The starting design was a 74-residue minibinder against a cysteine-rich CPCC domain-containing protein from Rhodobacterales. All structures and binding effects described here are computed predictions, and none were measured.

Target sequence: MSDKKPNISDMFVTLIAKMEARDLSGAKDIDGWFLCPCCQQPTLTEREEYETCPLCLWIDDGQDDGDADDLLPMSENEQTLTQARANFADHGDRFTADASRDAVVQTPARKAALRYLEEVRAGKPFDIEAFHTRLAKLEEHP

Starting design: MNEELLEKFLEKLEEESESAYKMFTRFLEKNGELIEELFSNPEQIKEVIDVLKKAKIKHEKITVIEEALEEILQ

This is the structural model for those sequences.
């Protein structure tokens, strides 16, 4: 009978509990690039380092399949990983369709990166160098 | 809010752990009111320190944050 507004110490209790339950030792990589848990593309240099994925814009707070439905208080994502994954599958970034129109500029570089992945899904062999060349242009002109 | 304490805290995080710094600055961008309250209230800082000390697994990020909070209380 004592529920109150969240305070910062409760948020840290939650964060610590999630960090302690998490096991990222089996995280997948391709040539040293870890897969972003949202878009599943090899875009991250490490896991759980709060790196922003340049493709889907997910901020990697360490969430993965095991806590994909959690809304974590310390993360700037403001959505569950499950929601972010659905948004990426739908339109190519973690934001809702409405928020994406304001938050993400559909530059030629972004369109080219997403089209490359469509071509791979359609049968083109994945080439990590070709992918990262496109990511580099995306980071120059987000 | 005590902006000087927050600045000292963030400088310590950045010096000791880029990861802890990124985590906290992300939190600050979205939870500014909670952070302002924390750095205006030594009792809340002590509560957070106590929580961080109870962590069973001492991740680098947790250790650096705890030590930086203790330092600004001195």
């Amino acid at each position: 009978m004592s529920d109150k507004k969240p305070n910062i110490s409760d948020m840290f209790v939650t964060l610590i509990a999630k960090m302690e339950a998490r096991d990222l030792s089996g995280a997948k990589d391709i040539d040293g690039w870890f897969l972003c848990p949202c878009c599943q593309q090899p875009t991250l240099t490490e896991r759980e380092e709060y790196e922003t994925c340049p493709l889907c814009l997910w901020i990697d707070d360490g969430q993965d399949d095991g806590d994909a439905d959690d809304l974590l208080p310390m993360s700037e994502n403001e959505q569950t990983l499950t929601q972010a994954r659905a948004n990426f599958a739908d339109h190519g970034d973690r934001f809702t369709a409405d928020a994406s129109r304001d938050a993400v500029v559909q530059t030629p570089a972004r369109k080219a990166a997403l089209r490359y992945l469509e071509e791979v899904r359609a049968g083109k062999p994945f080439d990590i160098e070709a992918f990262h060349t496109r990511l580099a242009k995306l980071e120059e002109h987000p | 809010m005590n902006e000087e304490l927050l600045e000292k805290f963030l400088e310590k995080l950045e010096e000791e752990s880029e990861s802890a710094y990124k985590m906290f600055t992300r939190f600050l961008e979205k939870n500014g009111e909670l952070i302002e309250e924390l750095f205006s209230n030594p009792e809340q800082i002590k509560e957070v320190i106590d929580v961080l000390k109870k962590a069973k697994i001492k991740h680098e990020k947790i250790t650096v944050i705890e030590e930086a909070l203790e330092e600004i209380l001195q």

Binder helices 2, 3 and 4 lay against a mostly nonpolar target helix running from Ile8 to Glu20. Helix 2 also reached the target's Tyr50 and nearby acidic loops, where binder Arg26 and Lys30 formed salt bridges with Glu76 and Glu78, respectively. The loop after helix 3 hydrogen-bonded through its backbone to target Glu20.

## Candidate 1: Q44I/A55Y

Q44I/A55Y was predicted to be highly unfavorable for binding. Ile44 packed on target Ile8, which glutamine had only grazed, but Tyr55 lost alanine's contact with target Ile16. The binder shifted, breaking hydrogen bonds to target Glu49 and Thr52. The ring may have been too bulky, though neither mutation was tried alone.

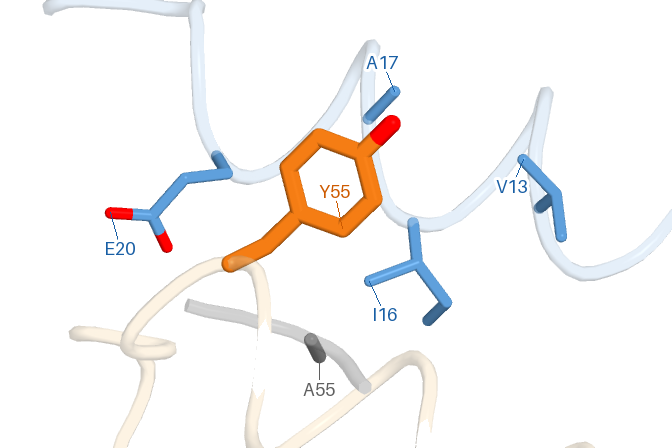
A55Y near target Val13, Ile16 and Glu20, with the old side chain gray, the new one orange and target residues blue. The close-ups each come from a single predicted structure, whose polar contacts are dashed; some don't hold up in repeat predictions, and the text doesn't count them.

## Candidate 2: F27Y/V48T/A55I

In the F27Y/V48T/A55I variant, predicted recognition of the target was much poorer. Phe27 had rested on target Ile8, Met11 and Met74, Val48 on Ser9 and Phe12, and Ala55 on Ile16. The variant had no reliable pose, so the cost of adding hydroxyls and bulk to these largely nonpolar contacts could only be guessed.

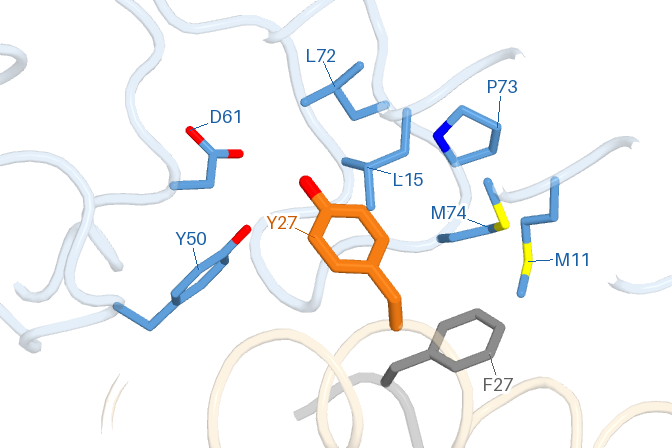
F27Y among target Met11, Leu15, Tyr50 and Met74.

## Candidate 3: L38M/I62L

Following L38M/I62L, the binder was predicted to bind more strongly, and this became the current lead. Met38 kept leucine's contact with target Ile8. In helix 4, Ile62 had packed only on target Met19, whereas Leu62 also reached Ile16 and Glu20. Leucine's branching may fit this surface better, but either mutation could have contributed.

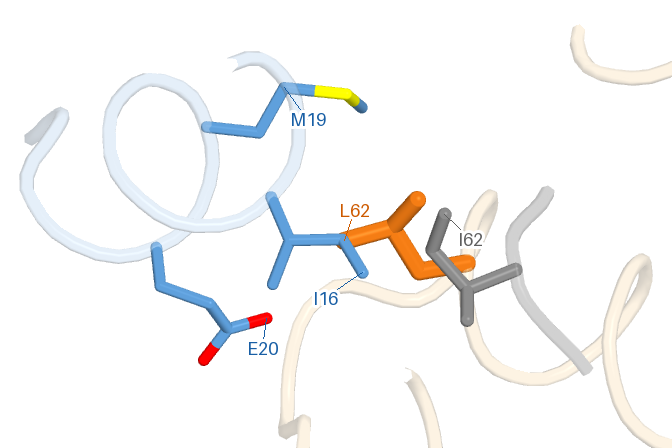
I62L beside target Ile16, Met19 and Glu20.

## Candidate 4: K30H/L62G

K30H/L62G was computed to be strongly unfavorable for binding. The shorter, mostly neutral His30 stayed against target Glu76 but lost the salt bridge to Glu78. Gly62 gave up nearly all of leucine's packing on the target helix, and glycine also tends to destabilize helices. Both losses plausibly mattered.

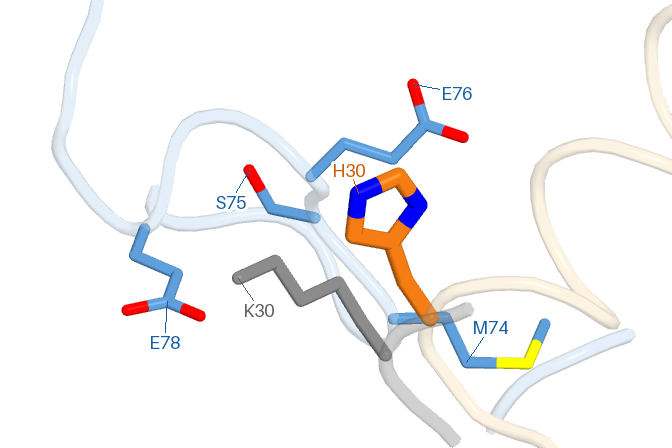
K30H near target Met74, Glu76 and Glu78.

## Candidate 5: M38F

In the M38F variant, modelled recognition was poorer. Both side chains packed on target Ile8, but with phenylalanine, binder Met23 lost target Met19 and binder Leu52 lost Ile16, while other contacts formed. A rigid ring may seat the helices less well than flexible methionine.

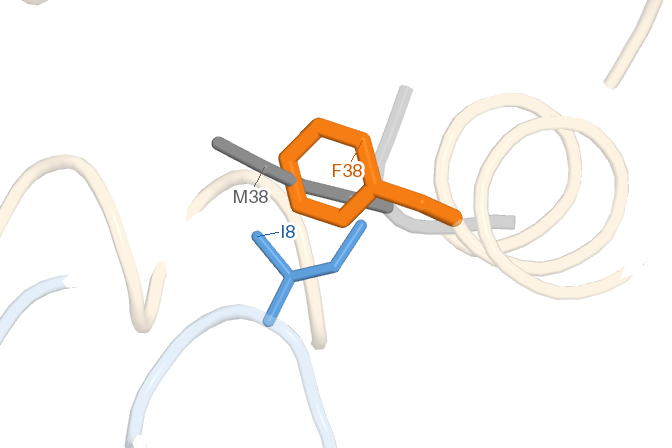
M38F beside target Ile8.

## Candidate 6: V48W/L52V/L62Y

Following V48W/L52V/L62Y, the binder was expected to bind far more weakly. Val48 had covered target Ser9 and Phe12, while Leu52 and Leu62 shared Ile16. Large rings and a shortened side chain may have spoiled that fit, but without a dependable pose the cause was unclear.

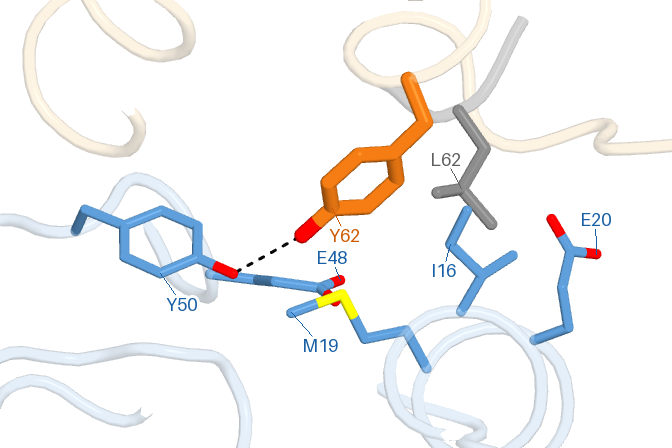
L62Y near target Ile16, Met19, Glu20 and Tyr50.

## Candidate 7: E29W

E29W was predicted to be very unfavorable for binding. Trp29 in helix 2 packed on target Glu76, which glutamate had only brushed. Farther away, binder Lys58 and His59 lost their backbone hydrogen bonds to target Glu20. The added contact may have come at the expense of the loop's position.

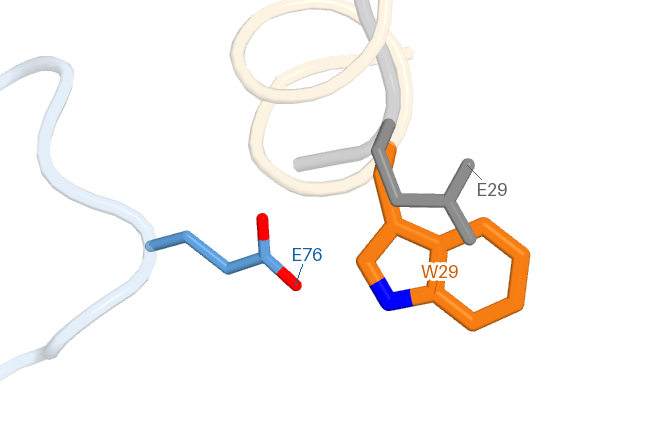
E29W beside target Glu76.

## Candidate 8: K22Y/F27M/I57R

In the K22Y/F27M/I57R variant, computed recognition was much poorer. Tyr22, like lysine, hardly touched the target. In the current lead, Phe27 sat against target Leu15, Tyr50 and Met74; Met27 kept only Met74 and picked up Phe12. Arg57 added hydrogen bonds to target Met19 and Glu20, which apparently could not offset the other changes.

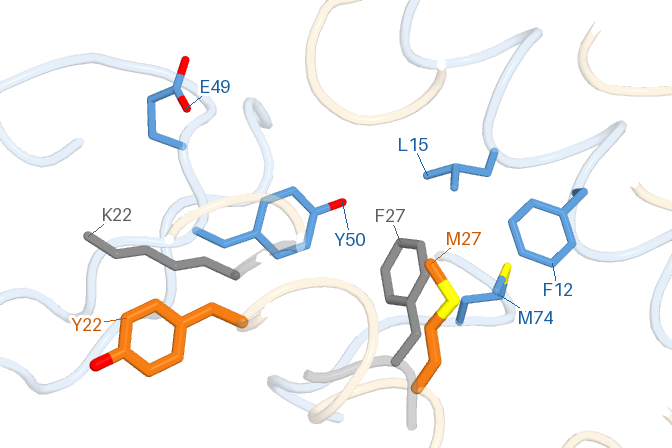
F27M and K22Y with target Phe12, Leu15, Glu49, Tyr50 and Met74.

## Candidate 9: K30R/L52K

Following K30R/L52K, predicted binding was far weaker. Lys52 largely lost leucine's packing on target Ile16, and Arg30 made no salt bridge to target Glu78. Since arginine preserves the charge at position 30, the likelier cause was a new charge facing the nonpolar target helix, though the pair was not separated.

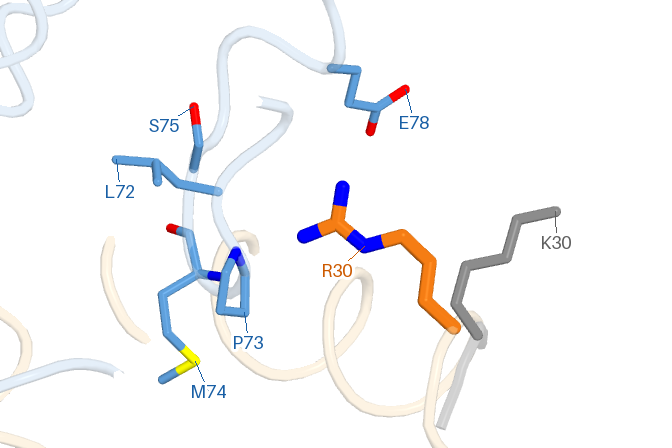
K30R near target Pro73, Met74, Ser75 and Glu78, with the old binder laid onto the new pose.

## Candidate 10: K22E/I35V

K22E/I35V was modelled as highly unfavorable for binding. Lys22 had grazed target Glu49 and Tyr50, whereas Glu22 grazed Glu76. Position 35 remained marginal to target Ile8. These faint contacts explained little, although reversing a charge near acidic loops could have caused repulsion.

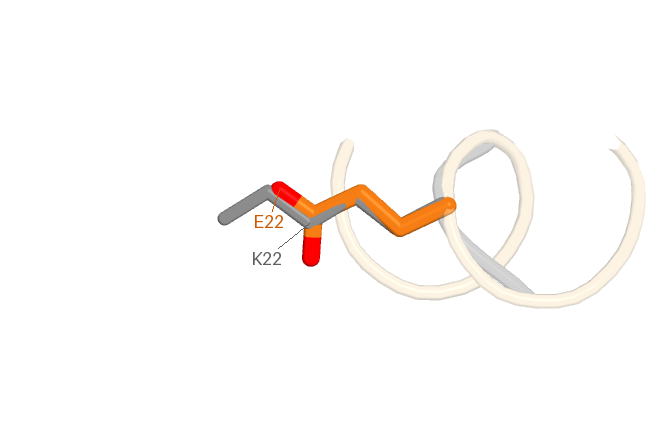
K22E, with the old binder laid onto the new pose and no target residue close enough to draw.

## Candidate 11: A55S

In the A55S variant, predicted recognition was poorer. Ala55 had lightly touched target Ile16, and Ser55 instead hydrogen-bonded to Glu20. Binder Lys56 gained a backbone bond to that glutamate, while Lys58 and His59 lost theirs. The hydroxyl may have competed with the loop's existing arrangement.

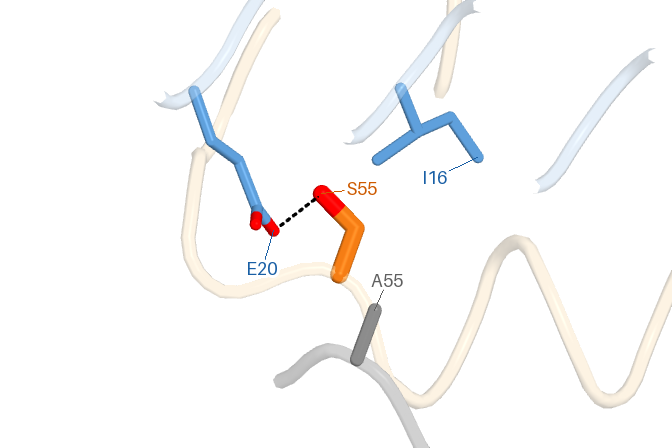
A55S near target Ile16 and Glu20.

## Candidate 12: K30N/N31D

Following K30N/N31D, the binder was expected to bind more weakly. Asn30 traded the salt bridge with target Glu78 for a hydrogen bond to the Ser75 backbone. Asp31 kept asparagine's bond to the backbone of target Met74 and also touched Met11. Both mutations made the binder more negative, which probably suited this acidic region poorly.

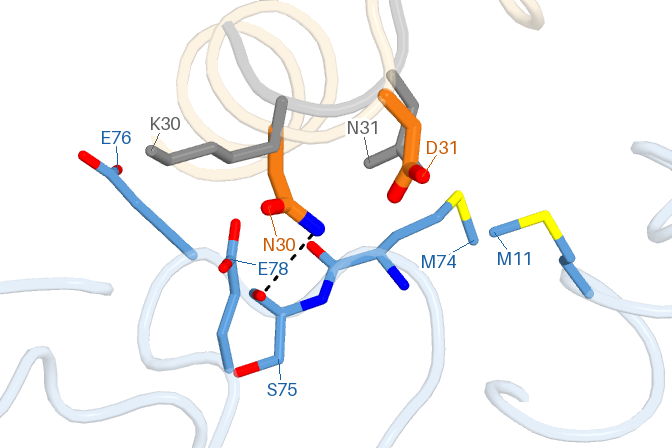
K30N and N31D with target Met11, Met74, Ser75, Glu76 and Glu78.

## Candidate 13: F27Y/V48Y/V51T

F27Y/V48Y/V51T was predicted to be strongly unfavorable for binding. Tyr27 lost phenylalanine's contact with target Tyr50, and Thr51 loosened valine's contact with Val13. Tyr48 extended to target Ile8, while binder Met38 lost that residue. Crowding and poorly solvated hydroxyls were both possible causes.

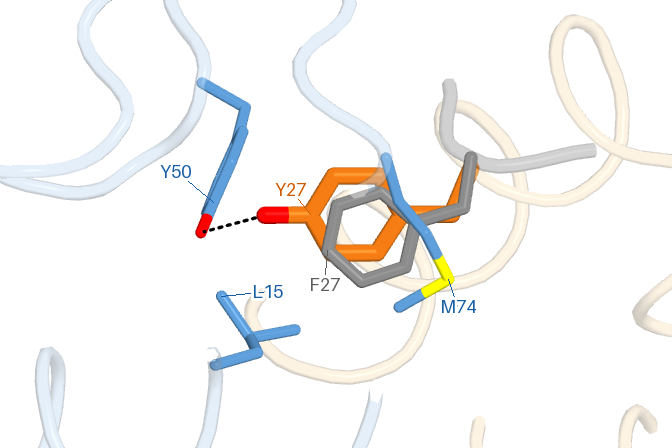
F27Y among target Leu15, Tyr50 and Met74.

## Candidate 14: I57V

In the I57V variant, computed recognition was better, making it the current lead. Val57 packed on target Glu20 as isoleucine had, and binder Leu34 regained an earlier contact with target Met11. The smaller side chain may have let the loop settle, but the contacts gave no clear explanation.

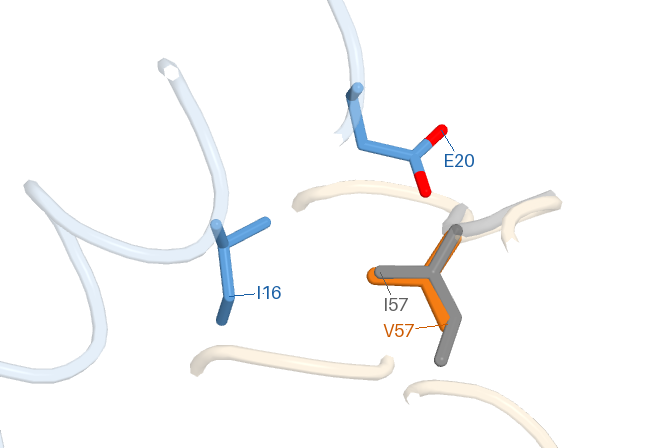
I57V near target Ile16 and Glu20.

## Candidate 15: Q44D/K61N

Following Q44D/K61N, modelled binding was weaker. Asp44 lost glutamine's faint contact with target Ile8. Lys61 had lain along target Met19, hydrogen-bonded to the Glu48 backbone and formed a salt bridge with Glu49, whereas Asn61 merely brushed Met19. Losing lysine's reach and charge was the more plausible cause.

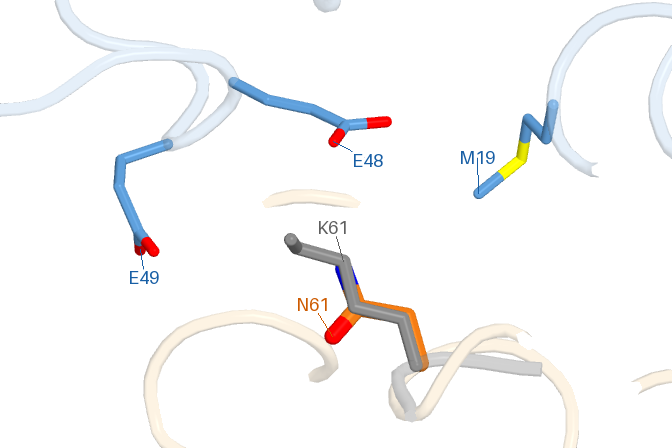
K61N near target Met19, Glu48 and Glu49.

## Candidate 16: K22R/R26S/K30R

K22R/R26S/K30R was predicted to be favorable for binding and became the current lead. Arg22 turned a glancing contact with target Glu49 into a salt bridge and a backbone hydrogen bond. Ser26 gave up arginine's bonds to target Tyr50 and Thr52 and its salt bridge with Glu76, but still packed on Tyr50 and hydrogen-bonded to Glu76. Arg30 kept the salt bridge to target Glu78.

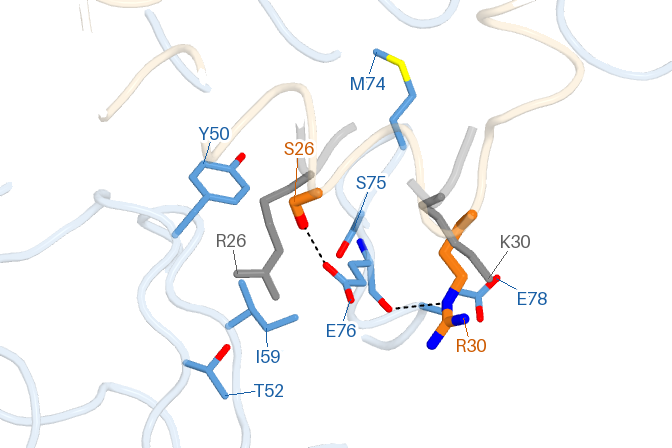
R26S and K30R with target Tyr50, Thr52, Ile59, Glu76 and Glu78.

## Candidate 17: S26L

In the S26L variant, predicted recognition was poorer. Leu26 packed on target Tyr50, Ile59 and Glu76 but could not replace serine's hydrogen bond to Glu76. Neighboring binder Phe27 also lost target Tyr50. A polar partner for the carboxylate seemed to matter more than added packing.

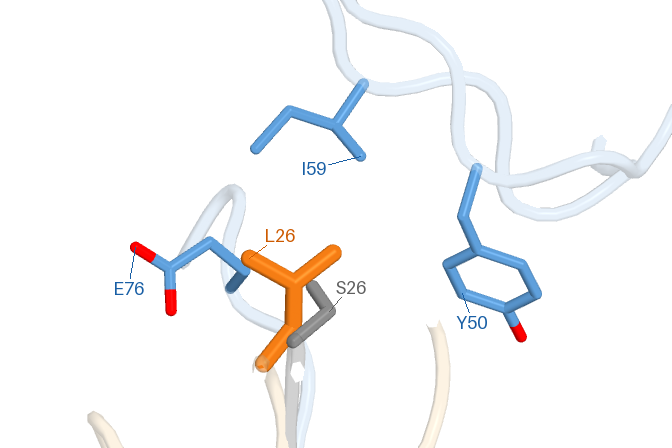
S26L among target Tyr50, Ile59 and Glu76.

## Candidate 18: R30K

Following R30K, the binder was expected to bind about as strongly as before, and the current lead was kept. Both side chains packed on target Glu76 and Glu78 and formed a salt bridge with the latter. This suggested that candidate 16 owed its gain to K22R, R26S or both.

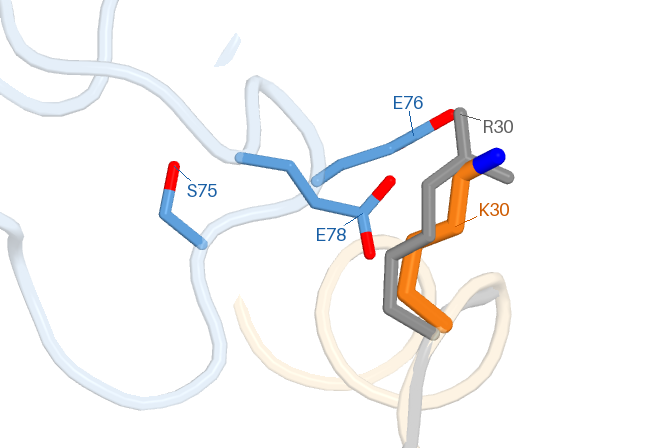
R30K near target Ser75, Glu76 and Glu78.

## Final design and target preferences

The best design was candidate 16, carrying K22R/R26S/K30R/L38M/I57V/I62L. It had a confidently modelled interface and was predicted to bind far better than the start.

Final design: MNEELLEKFLEKLEEESESAYRMFTSFLERNGELIEEMFSNPEQIKEVIDVLKKAKVKHEKLTVIEEALEEILQ

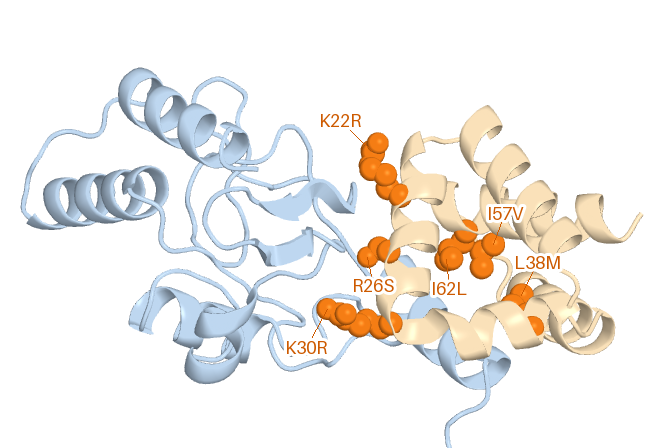
The final complex, with the target pale blue, the binder pale orange and side chains that differ from the start as orange spheres.

Along the target's nonpolar helix, the predictions favored moderately sized hydrophobic side chains: binder Met38 on Ile8, Val48 on Phe12, Val51 on Val13, and Leu52, Val57 and Leu62 around Ile16. Binder Phe27 bridged target Leu15, Tyr50 and Met74. Small residues, Ala55 and Val57, suited the approach to target Glu20, where the binder loop made backbone hydrogen bonds.

At the acidic loops, the predictions favored positive or polar partners: binder Arg22 for target Glu49, Ser26 for Glu76, arginine or lysine at position 30 for Glu78, and Lys61 for the Glu48 backbone.

Single mutations argued against tryptophan at binder position 29, phenylalanine at 38, serine at 55 and leucine at 26. Combined mutations argued less directly against rings, hydroxyls or charges facing the nonpolar helix, and against negative charge near the acidic loops. An added contact was often a poor bargain when it coincided with losses elsewhere in the interface.